Biochemist: A phenylalanine just short of the C terminus marks one end of this site on FliS, a flagellar export chaperone from Sphingomonadaceae.

The target reads: MTFPCRNHRTTRRRNFVKASQATKTGPHGRVAGLLEELSETLGLIIESARRGEDLHIFQYKASARDILVGLDRELNFELAGDLSQTLRVMYNEAAKRIQLDGNEAYVERIESAREMILEIEKAWTEIVSFN

The starting minibinder, 83 residues long, reads: MKSLKELMEEHRERQFSIFFSGAKSVEELSEAVDEALEEFAEEVVERIEEDGDVDEEEIEAVINLISGFKKLLNIYKEIKAGQ

Here is the predicted structure of the unmutated complex.
């Protein structure tokens, strides 16, 4: 179900193994990895919705919720509380957008949630990167 | 004199303190974040002028740190506007 991040990143090849590993190691690398998995899963929901593949949508929504649970657990485990409060608000908003059942705009809502997750992923990676 | 790495670590700690200091308006938070960024940028410029030998990777890390907190602020603003 989840794909290795290297296969989907397809970023600049030369020495990008170092950058990818820095993103995924340490206490905050797990969060970045979960955010990447979530953004990929939301992309799968969008593609399945465009194709009318309702069973896949259901399965991918369940996966997205599991990833969000994991992100919330990381907040309780790794953060000092103050940052976790802000991130929890952000994750709860994403979860709300994933679950909201406005049928006519479902794809747009999932795209909005995915954009939020991508921005959080980029911000998190940049904040915790030292080199 | 502090290294760029030490300046970045101090800035990260300062910004986290600002983001989680309690009930501030979004405007007050934005002003505090921007003020901290300006002071950080000034310290970085002074360090670069004094050392003169800062490599590209260190500059990119500084830029990324600034960009990361600006992105976090914008996300927070959007969430607050949606409440």
């Amino acid at each position: 179900m989840t794909f290795p991040c290297r296969n989907h990143r397809t970023t600049r090849r030369r020495n990008f193994v170092k950058a990818s590993q820095a993103t995924k190691t340490g206490p905050h690398g797990r969060v970045a990895g979960l955010l990447e998995e979530l953004s990929e899963t939301l992309g799968l929901i969008i593609e399945s919705a465009r194709r009318g593949e309702d069973l896949h949508i259901f399965q991918y929504k369940a996966s997205a919720r599991d990833i969000l649970v994991g992100l919330d657990r990381e907040l309780n485990f790794e953060l000092a509380g103050d940052l976790s409060q802000t991130l929890r608000v952000m994750y709860n908003e994403a979860a709300k957008r994933i679950q909201l059942d406005g049928n006519e705009a479902y794809v747009e809502r999932i795209e909005s949630a995915r954009e939020m997750i991508l921005e959080i992923e980029k911000a998190w990676t940049e904040i915790v990167s030292f080199n | 004199m502090k290294s760029l790495k030490e300046l970045m670590e101090e800035h990260r700690e300062r910004q986290f303190s600002i983001f989680f200091s309690g009930a501030k308006s979004v405007e007050e938070l934005s002003e505090a974040v921007d003020e901290a960024l300006e002071e950080f940028a000034e310290e970085v410029v002074e360090r670069i002028e004094e050392d003169g030998d800062v490599d590209e990777e260190e500059i990119e890390a500084v830029i990324n740190l600034i960009s990361g907190f600006k992105k976090l602020l914008n996300i927070y603003k959007e969430i607050k506007a949606g409440q």

How do they meet?

Structural biologist: Binder helices 1 and 3 cover that phenylalanine, F130, along with the target's L83, M90, E126 and I127. All structures and changes in binding here are computed by a model, with nothing measured at the bench. Each step modifies the baseline, the best design so far.

Biochemist: What does K71R do in helix 3?

Structural biologist: It gives a far better predicted binder, which becomes the baseline. Lysine already forms a salt bridge with target E126. Arginine keeps it and also pairs with target E119, despite the like charge of K122 nearby. Its broad guanidinium group probably suits the spacing of these glutamates.

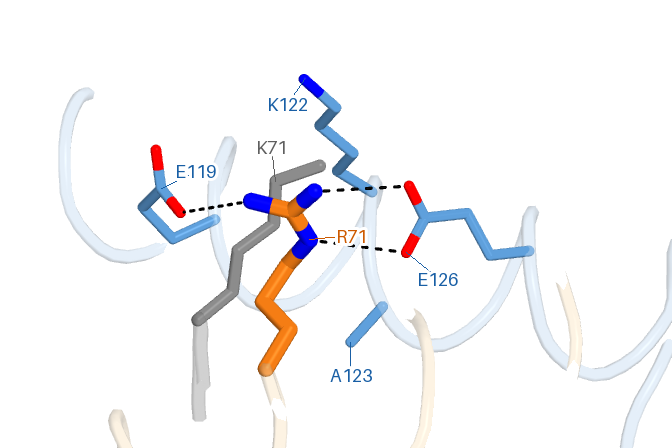
K71R beside target E119, K122, A123 and E126, with the old side chain gray, the new one orange and target residues blue. Throughout, dashed lines are the polar contacts of just the one model drawn; a bond that most other predictions lack is treated as absent in the text.

Biochemist: And S17E with G22Q?

Structural biologist: The pair underperforms in silico. Position 17 in helix 1 has no stable target contact either way, while loop residue Q22 grazes target Q85. The binder shifts, and its F20 and L72 lose their packing against target W124.

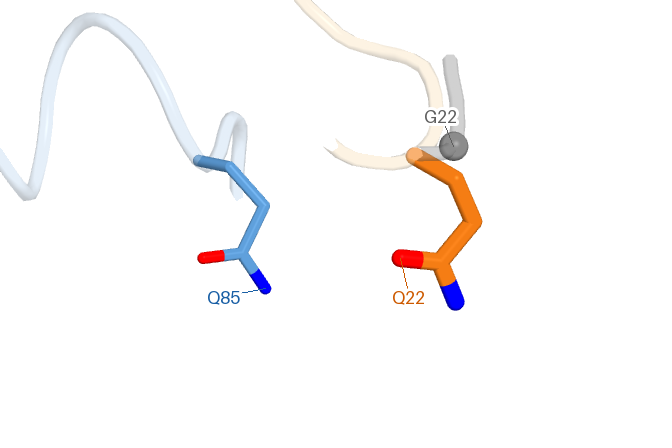
G22Q near target Q85, with the old binder laid onto the new pose.

Biochemist: What about E57D and E78S in helix 3?

Structural biologist: Predicted binding is essentially unchanged, so neither is kept. Neither acid at 57 engages the target, and serine at 78 gives up only a glancing contact with target M116.

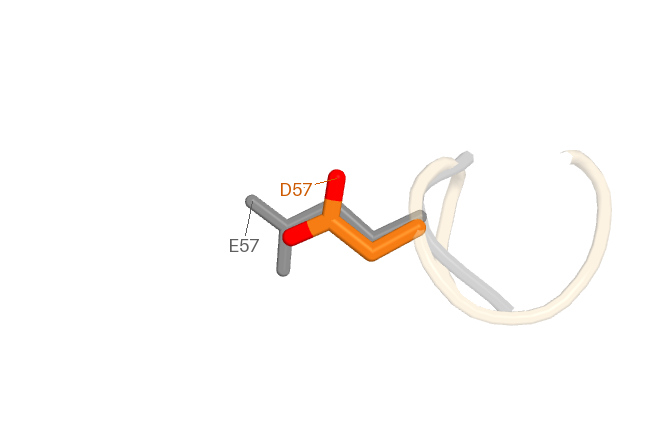
E57D, with no target residue close enough to draw.

Biochemist: How does S17E fare alone?

Structural biologist: It makes a poorer predicted binder, so it may account for the earlier pair's decline. Neither serine nor glutamate holds a target contact, which leaves the cause unexplained.

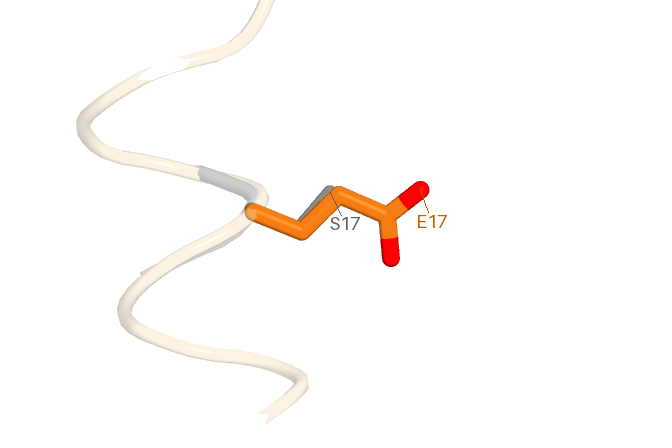
S17E, with no target residue within drawing range.

Biochemist: Suppose helix 3 takes N64R and Y76D?

Structural biologist: That design underperforms in silico. N64 rests against target E126, which arginine only brushes. Y76 packs against target D82 and L83 and hydrogen-bonds to D82, whereas aspartate offers just a hydrogen bond to target T86. Packing around target F130 also thins, and either substitution could be responsible.

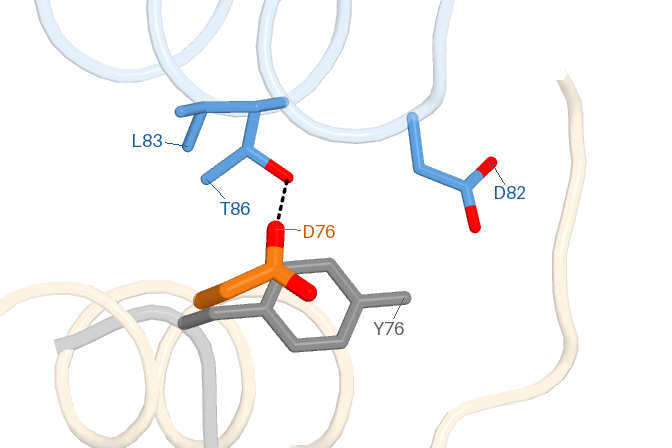
Y76D with target D82, L83 and T86.

Biochemist: What comes of L72F in the same helix?

Structural biologist: A poorer predicted binder. Leucine meets target L83, A123 and W124, and the ring adds L87, M90, I120 and I127. But the binder moves, its K5 and E9 leaving target N131 and F130. Extra bulk here seems to cost contact elsewhere.

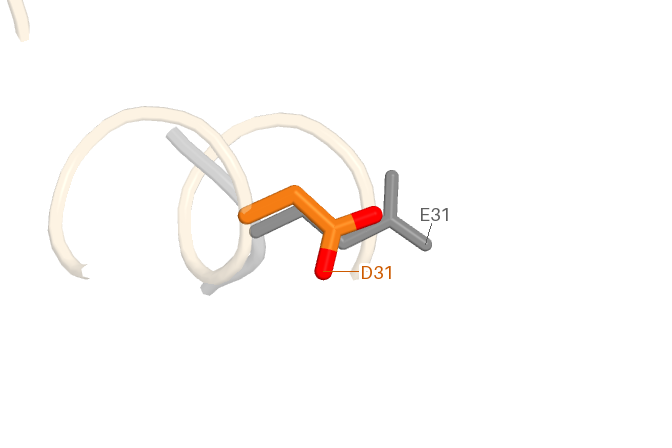
L72F among target L83, L87, M90, I120, A123, W124 and I127.

Biochemist: And F20G in helix 1 with K80I in helix 3?

Structural biologist: Together they outperform the baseline in silico and are carried forward. Glycine gives up the ring's packing against target E78, L83, S84 and W124, but forms a backbone-to-backbone hydrogen bond with target D82. In the shifted pose, binder F16 meets target L83, and binder F19 gains a backbone hydrogen bond to target T86. I80 loses lysine's faint contact with D82 and T86. Removing the ring may let helix 1 settle closer, though neither substitution is tested alone.

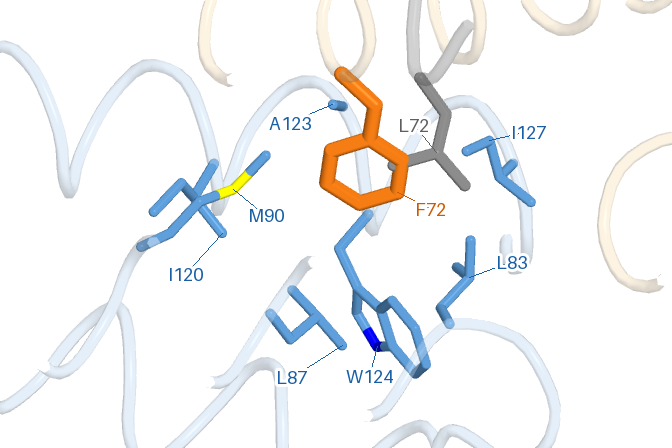
L72F among target L83, L87, M90, I120, A123, W124 and I127.



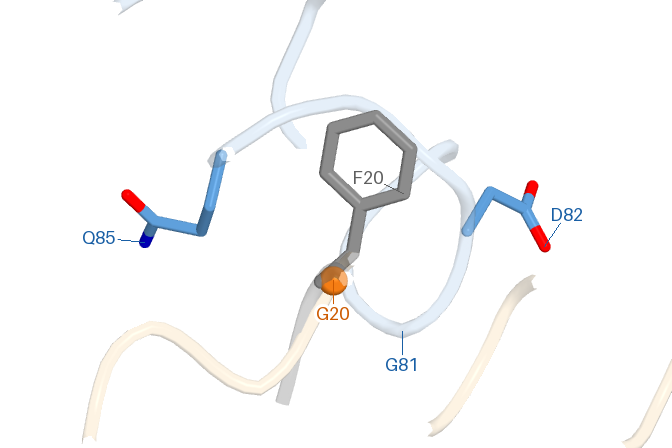
F20G near target G81, D82 and Q85, with the old binder superimposed on the new pose.

Biochemist: How do R12I and I75V compare with that baseline?

Structural biologist: They underperform in silico. In helix 1, isoleucine touches target F130 but cannot make arginine's hydrogen bond to the backbone of target I127. In helix 3, valine retains target M90 and I120 while trading E119 for M116. Either the missing bond or the shorter side chain could matter.

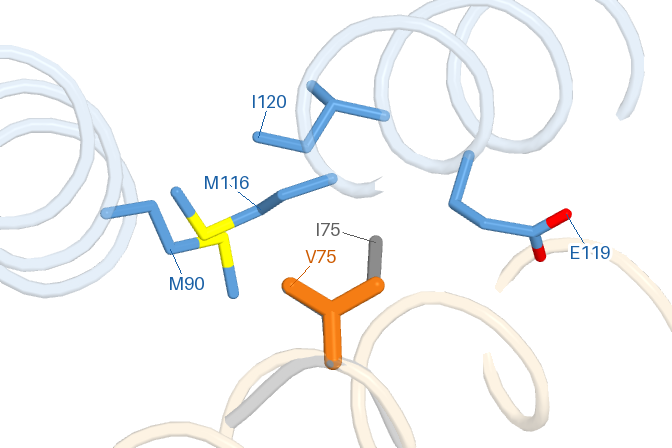
I75V with target M90, M116, E119 and I120, the old binder overlaid on the new pose.

Biochemist: What happens with G22P and R71E?

Structural biologist: The result is a far poorer predicted binder. Proline skims target Q85 much as glycine does. E71 pairs with target K122, but forfeits the bridges to E119 and E126 and puts a negative charge beside E126. Charge reversal is the likely cause, although proline may also strain the loop.

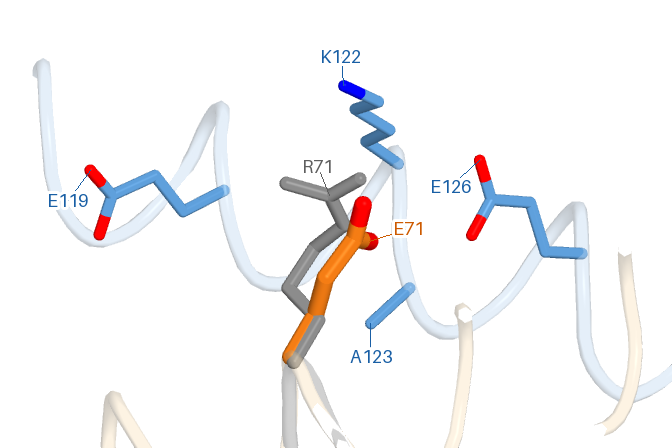
R71E beside target E119, K122, A123 and E126.

Biochemist: And K5L, early in helix 1?

Structural biologist: It performs about the same in silico and is not kept. Leucine reaches target F130 where lysine has no lasting contact, but that extra packing brings no evident benefit.

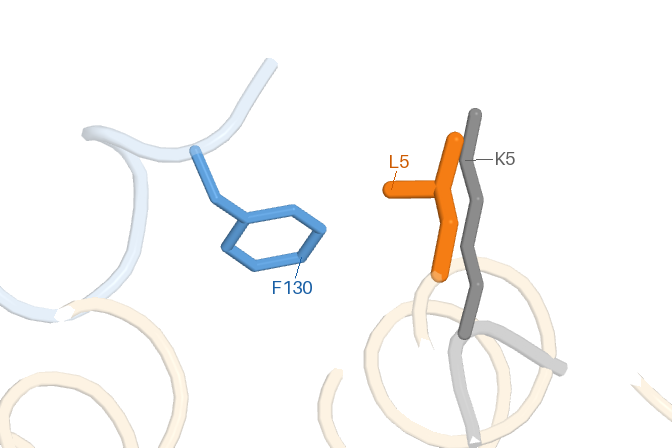
K5L next to target F130.

Biochemist: What about Q15L with G22Q?

Structural biologist: This step yields a better predicted binder and a new baseline. Position 15 in helix 1 stays off the target, while Q22 brushes target V89 as well as Q85. Elsewhere, binder K5 meets target F130 and binder E57 forms a salt bridge with target R14. Leucine might stabilize the helix, but the credit cannot be divided.

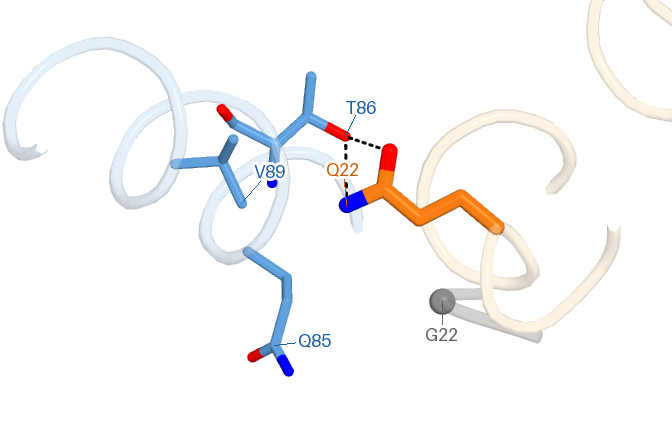
G22Q near target Q85, T86 and V89, with the old binder laid onto the new pose.

Biochemist: Where do N64L and I75Y lead?

Structural biologist: To a design that underperforms badly in silico. Leucine still lies against target E126. Tyrosine keeps target M116 and E119 but loses M90 and I120, suggesting that its ring fits this hydrophobic patch poorly. The bridge to target R14 also goes, and N64L may share the blame.

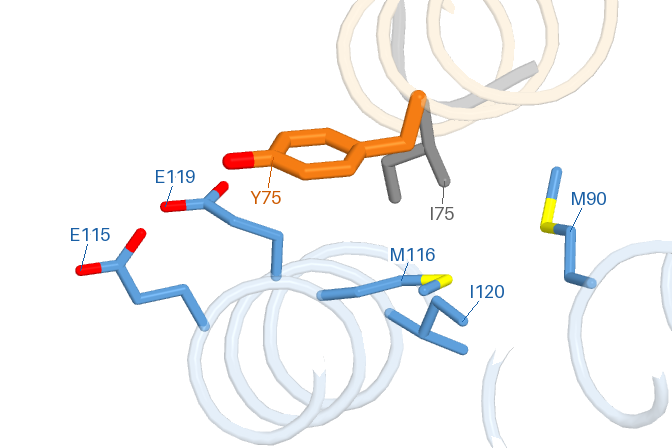
I75Y with target M90, E115, M116, E119 and I120.

Biochemist: And E56D, at the start of helix 3?

Structural biologist: Predicted binding stays level, and the baseline stands. A fleeting contact with target R9 disappears, as does binder E57's bridge to target R14, which suggests that this bridge contributes little.

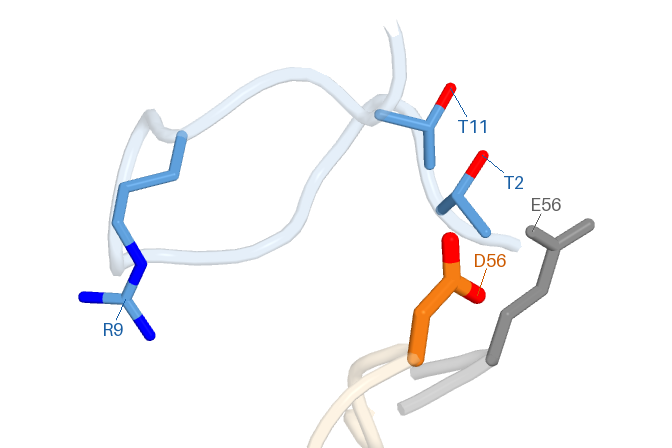
E56D near target T2, R9 and T11.

Biochemist: What do N64T and G68R do?

Structural biologist: They make a much poorer predicted binder. In the baseline, N64 lies against target E126 and G68 makes a backbone hydrogen bond to it. The variant cannot be placed reliably, so its contacts are unknown. Arginine plausibly crowds a spot where glycine lets the helices approach closely.

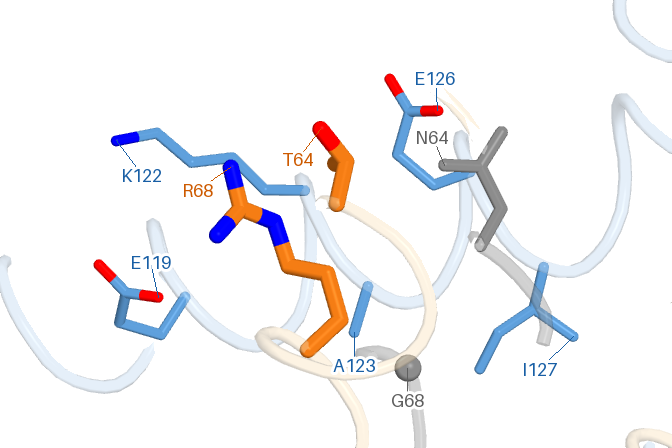
G68R and N64T with target E119, K122, A123, E126 and I127.

Biochemist: How about Q22E with R71F?

Structural biologist: In silico, this pair underperforms by a wide margin. E22 loses the loop's light contacts with target Q85 and V89. F71 still lies against target E119, K122 and A123 but can form no salt bridges. As with R71E, that points to a need for positive charge, though both steps also alter position 22.

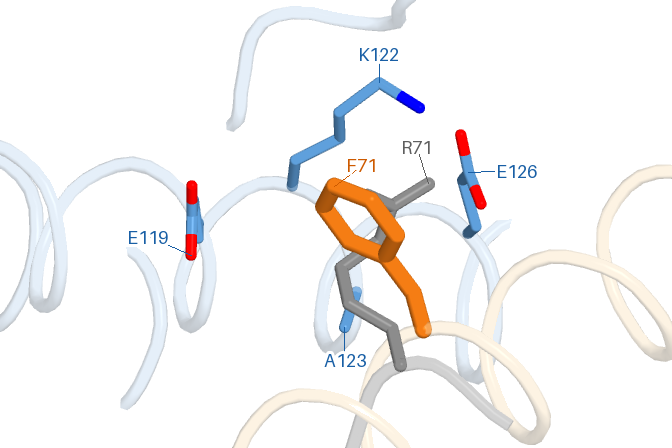
R71F beside target E119, K122, A123 and E126.

Biochemist: And F16L with F19E in helix 1?

Structural biologist: A far poorer predicted binder results. F16 packs against target A80, L83 and I127, while leucine merely grazes D82 and L83. E19 stays against target L83 and T86 but loses the backbone hydrogen bond to T86. The rings probably cover this largely nonpolar surface better than a smaller or charged side chain can.

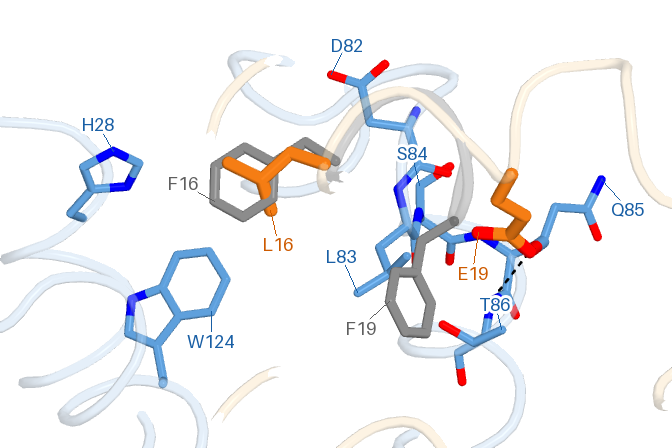
F19E and F16L with target H28, D82, L83, T86 and W124, the old binder overlaid on the new pose.

Biochemist: What follows from D55Y and S67G?

Structural biologist: Little changes in silico, so neither is adopted. In the loop, aspartate only skims target R14, whereas tyrosine lies along the target's R12, R13 and R14. In helix 3, glycine loses serine's hydrogen bond to target E126. The effects may cancel, or both may be small.

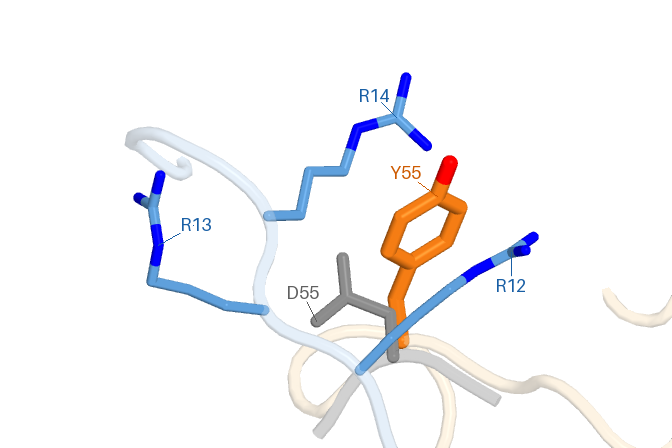
D55Y beside target R12, R13 and R14, with the old binder superimposed on the new pose.

Biochemist: And K5F with F69L?

Structural biologist: That combination underperforms in silico. F5 makes less contact with target F130 than lysine does, while L69 in helix 3 still meets target I127. Binder A61 gains contact with F130, but binder E9 and R12 lose it, and R12 also stops packing against I127. Helix 1 seems to sit less snugly.

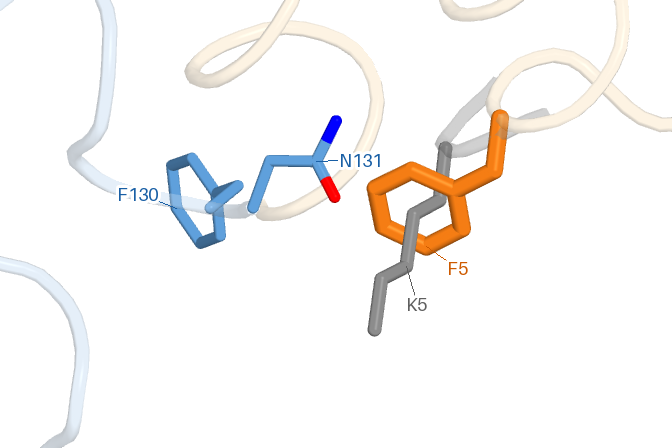
K5F near target F130 and N131.

Biochemist: Which design is best overall?

Structural biologist: The one carrying Q15L, F20G, G22Q, K71R and K80I, a far better predicted binder than the start, with a confidently modelled interface.

Its sequence is: MKSLKELMEEHRERLFSIFGSQAKSVEELSEAVDEALEEFAEEVVERIEEDGDVDEEEIEAVINLISGFKRLLNIYKEIIAGQ

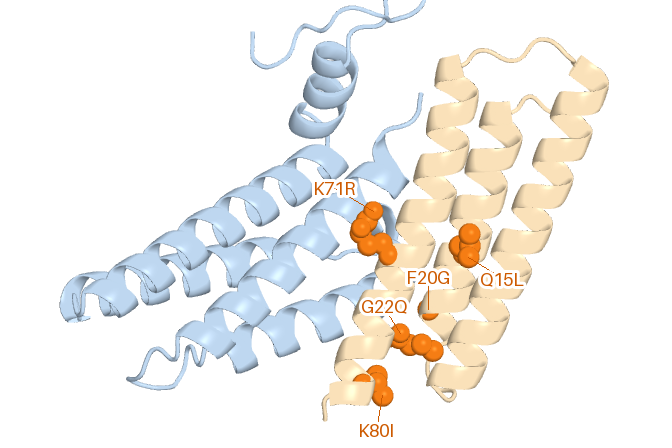
The whole final complex, with the target pale blue, the binder pale orange and side chains that differ from the start as orange spheres.

Biochemist: So what does this target want from a binder?

Structural biologist: The predictions most clearly favor arginine at binder position 71, bridging target E119 and E126. Beside it, they prefer leucine to phenylalanine at 72, against target L83, M90 and A123.

Paired substitutions give less certain lessons. They favor isoleucine at 75 against target M90 and I120, aromatic rings at 16 and 19 over target L83, and glycine at 20 and 68, where the backbone comes close. They also support keeping binder N64, Y76 and R12, the last helping helix 1 hold target I127 and F130.

The predictions argue against glutamate at 17, loss of positive charge at 71, and extra bulk at 68, 72 or 75. They favor matching charge and fit over simply adding contacts.